# Designing a minibinder against a winged helix-turn-helix regulator

The target is a winged helix-turn-helix transcriptional regulator from Eubacteriales, and the sequence used may be a single domain of it. The binding site is mostly helical, with small nonpolar side chains lying among charged ones. The binder is a 93-residue miniprotein. All structures and outcomes here come from computational prediction, and none is measured.

Target sequence: MSKFMKTLNNISRSQALYRHSRISASDLQSGHYAFVLAICREPGRSQEELARELCINKSTVARNLNCLEEKGYITRQPLQSDKRQFSVHPTEKMLAVLPEIKAVSAEWMALLSEGIPKDKLEIFDEVLNCMQKKAREIIEKQEENK

Starting binder: GDELFKKIEKMLANVSTKEEYVELFKALEEAKKKGLSSSSKLRLLVAMARNKNLNKKFHKFLSQLFDKDLSPEELFDEFIKILEKEIKELAKN

The binder initially faces the target with helices 3 and 4. Its Leu42, Val46, Ala49, Leu62 and Phe66 lie against the target stretch from Pro99 to Glu107. Binder Arg50 and Asp67 form salt bridges with target Glu100 and Lys102, respectively. Each step changes the binder and is compared with the parent sequence, the best design up to that point.

1. K56F + S63T + D67Y reduces predicted binding, and the starting design remains the parent. All three positions are in helix 4. In the parent, Lys56 grazes target Glu92, Ser63 rests on target Pro99 and hydrogen-bonds through its backbone to target Lys102, and Asp67 pairs with that same lysine. Tyrosine cannot supply the charge for this pair, but the variant has no reliable docked structure and no single change can be blamed.

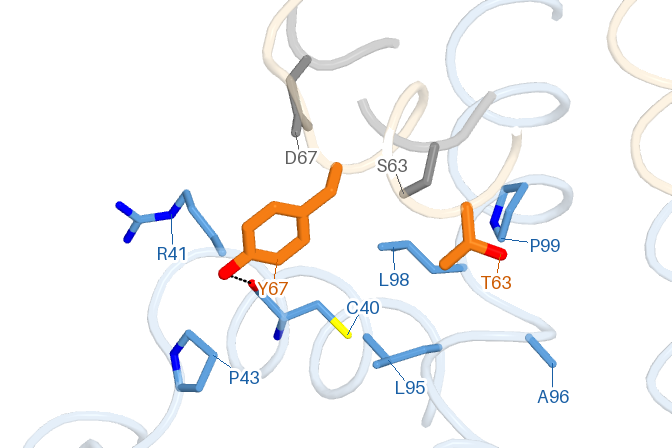
S63T and D67Y near target Leu98, Pro99 and Arg41, with old side chains in gray, new ones in orange and target residues in blue. Each close-up shows one of several predicted models, with close polar atoms joined by dashes; only those that persist from model to model count as bonds in the text.

2. With F25Y + L42M + F58M, computed binding goes up, and all three changes are kept. Positions 25 and 58 make no lasting target contact before or after. In helix 3, Met42 retains leucine's contacts with target Ala106 and Glu107 and also reaches Ala110. Elsewhere, binder Ser63 gains a hydrogen bond to target Lys102, while binder Leu62 loosens from target Pro99. Methionine's flexible reach may help, though its effect is not isolated.

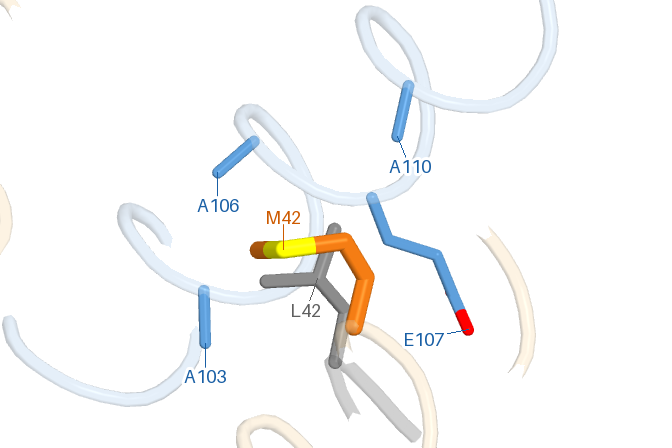
L42M beside target Ala106, Glu107 and Ala110.

3. R50N + S63R + F66R ranks far lower and is discarded. The variant cannot be placed with confidence. In the parent, Arg50 bridges to target Glu100 and hydrogen-bonds to the backbone of target Arg22, while Phe66 covers target Lys102, Ala103 and Ala106. Asparagine lacks Arg50's length and charge, and the new arginines would put positive charge beside target Lys102. Either problem could contribute.

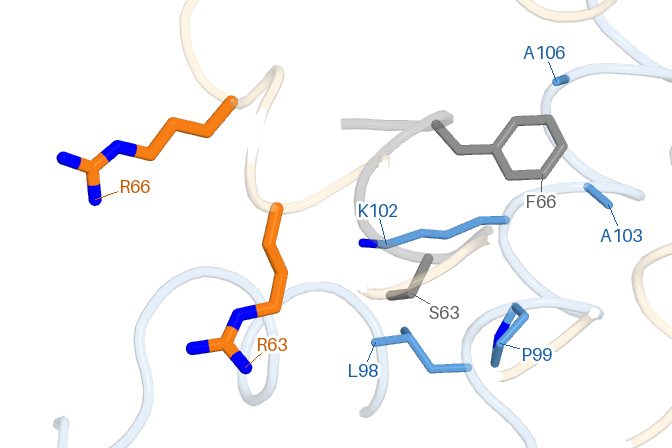
F66R and S63R near target Pro99, Lys102 and Ala106, with the variant laid onto the parent's pose.

4. Predicted binding is greatly reduced by S38T + A49I + R50D + L62V, so the parent stands. Binder Ser38 and Leu62 only brush the target, whereas Ala49 sits against target Pro99 and Glu100. Isoleucine may crowd that spot, and Asp50 would face target Glu100 with a like charge. Without a dependable model of the complex, both remain inferences.

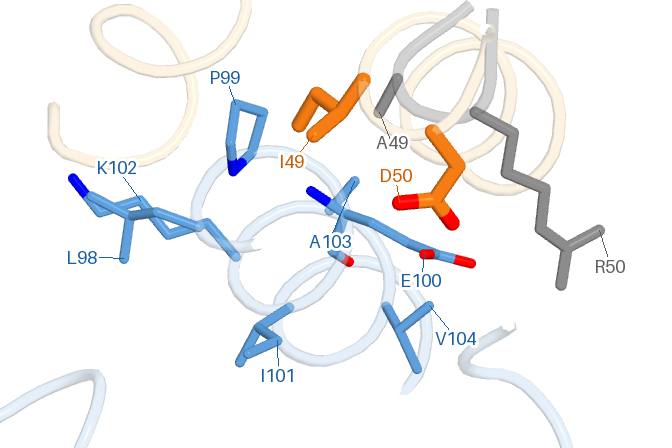
R50D and A49I near target Pro99, Glu100 and Ala103, with the variant laid onto the parent's pose.

5. S39A + R50L + S63G also ranks far lower and is dropped. The parent's Ser39 touches target Leu111, and its Ser63 hydrogen-bonds to target Lys102. Leu50 could offer nonpolar contact, but neither arginine's salt bridge nor its side-chain hydrogen bond, and Gly63 removes a hydroxyl and may weaken helix 4. The binder's placement is too uncertain to test these ideas.

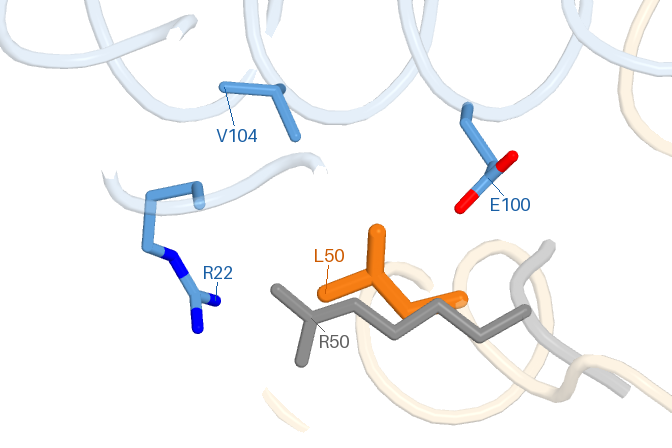
R50L with target Arg22, Glu100 and Val104.

6. For M42L + R43K + A49G + D67Y, computed binding goes down sharply, and the parent is retained. The set restores leucine beside target Ala106, keeps a positive charge near target Arg22, and removes the methyl group facing target Pro99. As in step 1, it gives up the salt bridge to target Lys102 and yields no trustworthy pose. That shared loss makes position 67 a suspect.

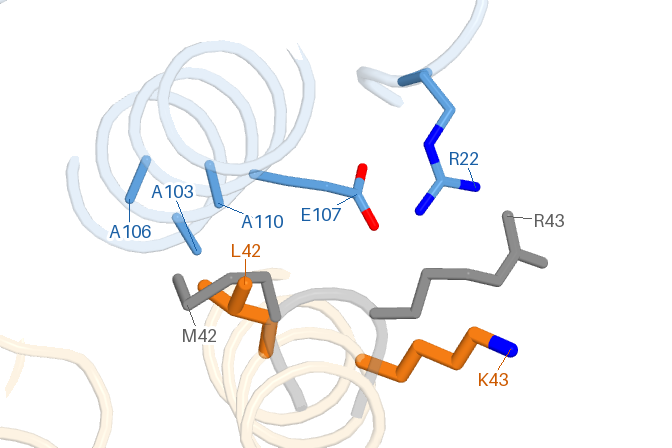
M42L and R43K with target Arg22, Ala106, Glu107 and Ala110.

7. S39R improves predicted binding and enters the parent sequence. Serine at this helix 3 position touches only target Leu111. Arginine keeps that contact and extends to target Glu114, forming a salt bridge. Its long aliphatic stem and charged tip suit a leucine lying beside an acid, which probably explains the gain, even though binder His59 loses its hydrogen bond to the backbone of target Ala96.

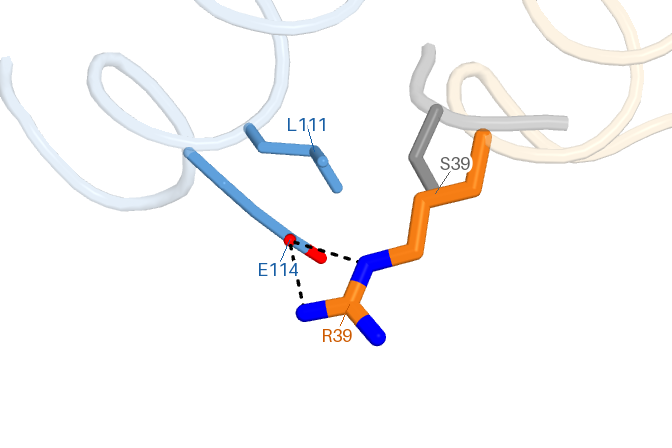
S39R with target Leu111 and Glu114.

8. R43L + L45M + R50S ranks lower and is not carried forward. Leu43 removes a positive charge near target Arg22 but makes only glancing contacts, and Met45 loses leucine's light touch on target Ala103. Ser50 still meets target Glu100, without the salt bridge or the hydrogen bond to target Arg22. These losses plausibly outweigh any relief of repulsion and a new contact between binder Lys56 and target Glu92.

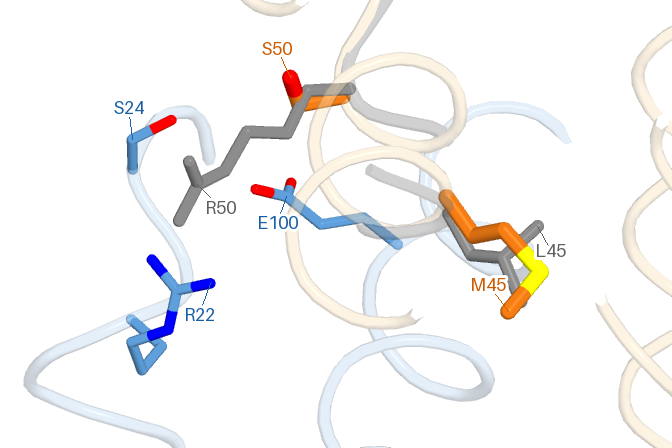
R50S and L45M, with target Arg22, Ser24 and Glu100.

9. Computed binding falls a long way with R39F + M42L + R50S + L62V, which is set aside. Phe39 lies against target Glu107 and Leu111 but cannot pair with Glu114. Leu42 makes weaker contact than methionine, and Ser50 again lacks arginine's polar bonds. Val62 does settle onto target Pro99, but such nonpolar contact apparently cannot make up for the lost charge pairs.

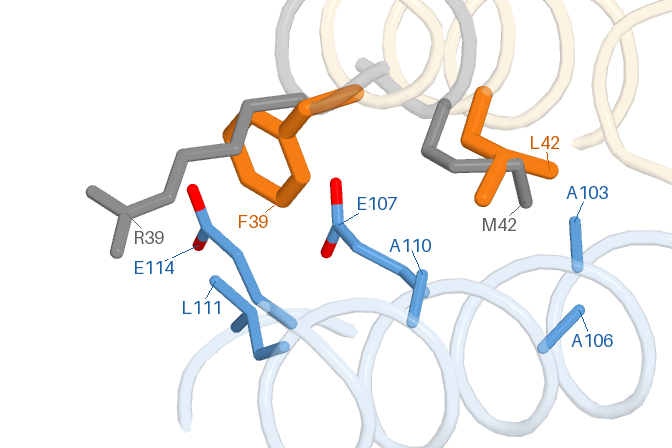
R39F and M42L along target Ala106, Glu107, Leu111 and Glu114.

10. R43K + R50N + K56N greatly reduces predicted binding, leaving the parent in place. Asn50 touches target Glu100 and finds a hydrogen bond to target Ser24, but loses the salt bridge and the bond to target Arg22. Lys43 merely skims target Glu107, Asn56 makes no steady contact, and binder Phe66 slips off target Ala106. A neutral hydrogen bond seems a poor substitute for what Arg50 provides.

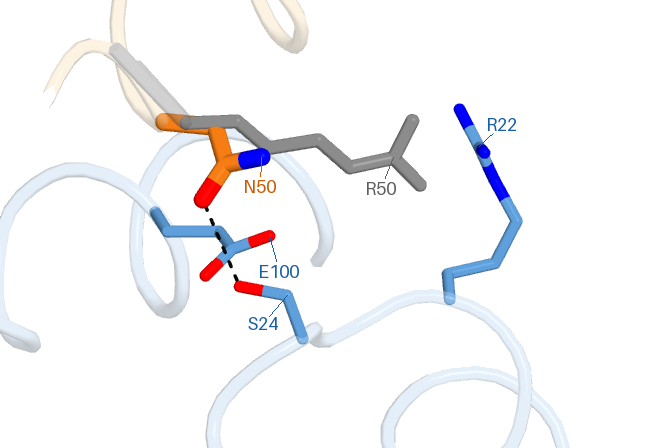
R50N among target Arg22, Ser24 and Glu100.

11. The variant R43K + V46I + A49V ranks lower and is not kept. Lys43 again only brushes target Glu107. Ile46 meets the same target residues as valine: Ala103, Val104 and Glu107. Val49 adds target Glu100 and Ala103 to alanine's contact with Pro99, and further contacts appear elsewhere. The contacts do not explain the decline, although extra bulk might hold the helices slightly apart.

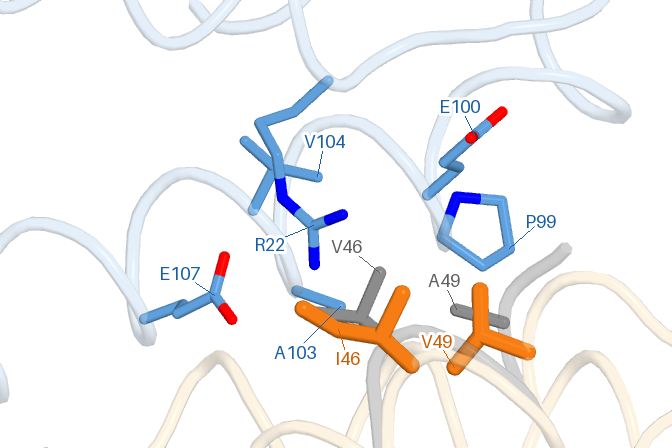
V46I and A49V facing target Pro99, Glu100, Ala103 and Val104.

12. L54M leaves predicted binding essentially unchanged, and the parent keeps its leucine. Neither side chain at this loop position makes steady contact with the target. Binder His59 regains its hydrogen bond to the backbone of target Ala96, with no evident benefit.

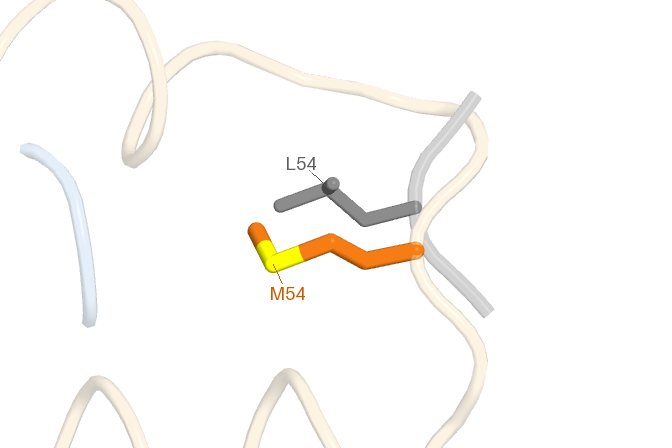
L54M, with no target residue close enough to be drawn.

13. With V15A + A49G + H59V + L62F, predicted binding is improved, and this becomes the parent sequence. Position 15 lies in a loop and makes no steady target contact. Gly49 trades alanine's contact with target Pro99 for a backbone-to-backbone hydrogen bond with Glu100, suggesting a closer approach. Val59 keeps histidine's contact with target Pro99 but leaves Ala96, while Phe62 covers Pro99 and Ala103 where leucine hardly reached. Binder Lys56 also gains a salt bridge to target Glu92, and binder Ser63 meets target Leu98. The credit belongs to the set, especially as A49G also appears in the much lower-ranked step 6.

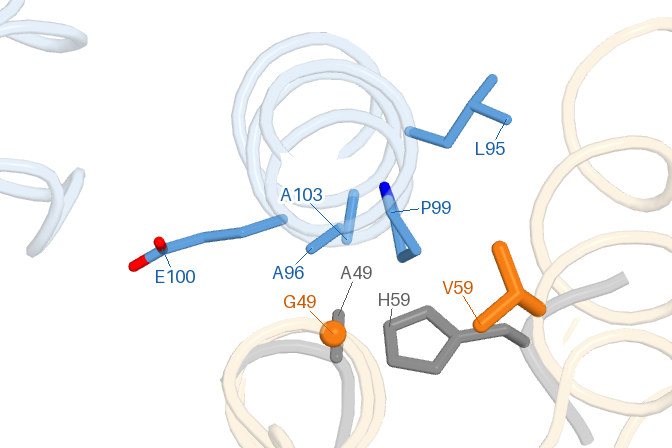
H59V and A49G near target Ala96, Pro99, Glu100 and Ala103.

14. D67V sends computed binding down steeply, so Asp67 stays. The salt bridge to target Lys102 disappears, and valine only grazes target Cys40, Arg41, Leu98 and Lys102. Farther away, binder Gly49 loses its backbone hydrogen bond and binder Arg39 loses close contact with target Glu114. This single change suggests that the charge pair helps position the whole binder.

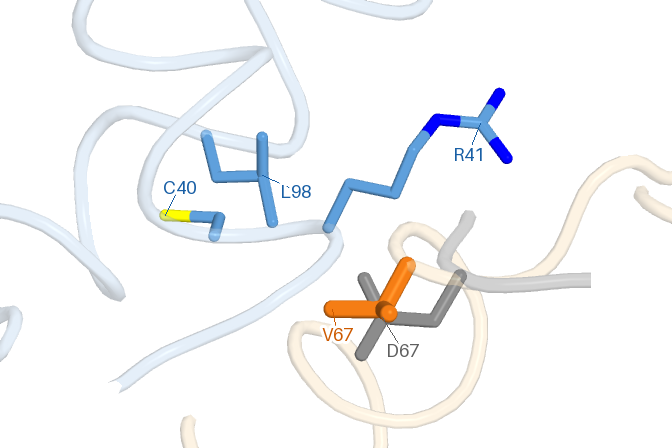
D67V near target Cys40, Arg41 and Leu98, with the parent binder laid onto the new pose.

15. F66Y ranks far lower, and phenylalanine is retained. Tyrosine still lies against target Lys102 and Ala103 but loses Ala106, and binder Arg39 again loosens from target Glu114. The only addition is a hydroxyl, so this largely nonpolar patch probably lacks either the room or a hydrogen-bonding partner for it.

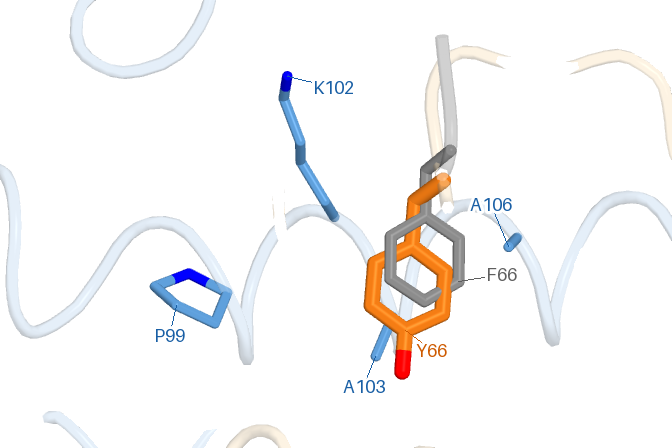
F66Y with target Pro99, Lys102, Ala103 and Ala106.

16. Predicted binding is much reduced for V22A + N55S + K56L, and the parent stands. Binder Val22, in helix 2, and Asn55, in a loop, have no steady target contacts, although changing them could disturb the fold. Leu56 cannot keep lysine's salt bridge to target Glu92. The complex is too uncertain to separate these possibilities.

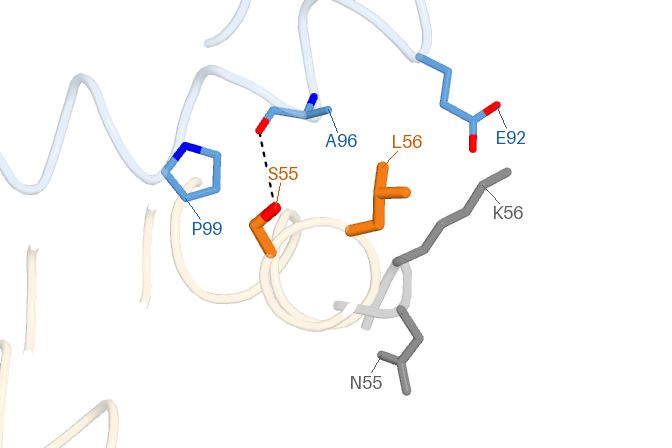
K56L and N55S with target Glu92, Ala96 and Pro99.

17. R50D ranks far lower and is rejected. No convincing binding arrangement emerges, and here the cause is a single change. Aspartate is too short to be expected to reach the backbone of target Arg22, and it would turn attraction to target Glu100 into repulsion. This change may be enough to account for step 4.

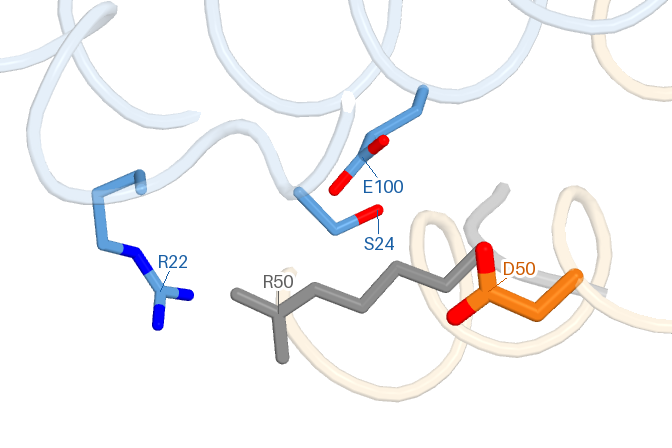
R50D near target Arg22, Ser24 and Glu100, with the variant laid onto the parent's pose.

18. With D67F, computed binding goes down greatly, and the parent is kept. Phenylalanine nestles against target Cys40, Arg41 and Leu98, but the salt bridge to Lys102 is gone and binder Arg39 loses close contact with target Glu114. As with valine, nonpolar contact appears unable to replace the charge pair.

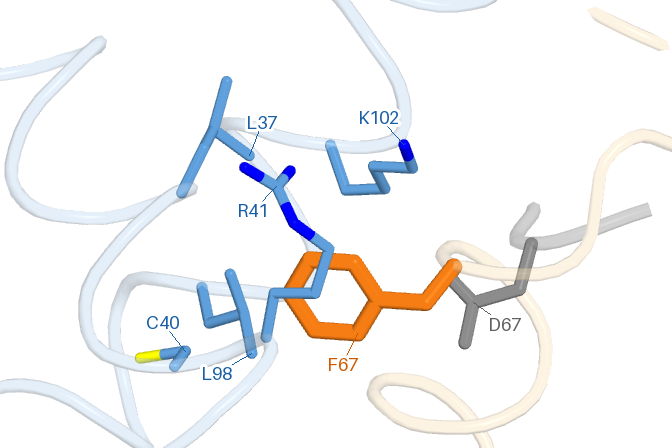
D67F among target Cys40, Arg41, Leu98 and Lys102.

The best design is the one from step 13, carrying V15A + F25Y + S39R + L42M + A49G + F58M + H59V + L62F. It ranks far higher than the start, and its interface is predicted with confidence.

Final binder: GDELFKKIEKMLANASTKEEYVELYKALEEAKKKGLSSRSKMRLLVAMGRNKNLNKKMVKFFSQLFDKDLSPEELFDEFIKILEKEIKELAKN

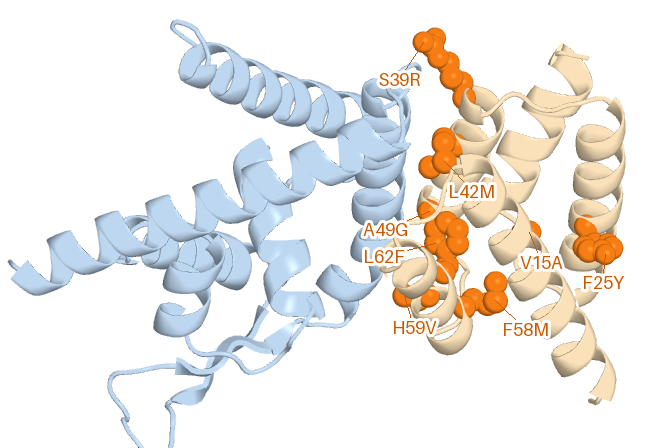
The final complex, with the target in pale blue, the binder in pale orange and side chains that differ from the start as orange spheres.

For this target, the predictions favor a nonpolar center bordered by complementary charges. Single changes support a long, positive side chain at binder position 39 for target Glu114, another at 50 for target Glu100, an acid at 67 for target Lys102, and phenylalanine at 66 over target Ala103 and Ala106. With less certainty, since they are tested only in combination, the predictions favor Met42 and Val46 along the target helix, Gly49 close to its backbone, Val59 and Phe62 around target Pro99, and Lys56 opposite target Glu92.

The models argue against shortening, neutralizing or reversing the charge of binder Arg50, replacing Asp67 with an uncharged hydrophobic or aromatic residue, and adding a polar group to Phe66. Extra bulk at binder positions 46 and 49 shows no benefit in the sets tried. Across these designs, additional contacts do not raise predicted binding when they come at the cost of a well-placed salt bridge.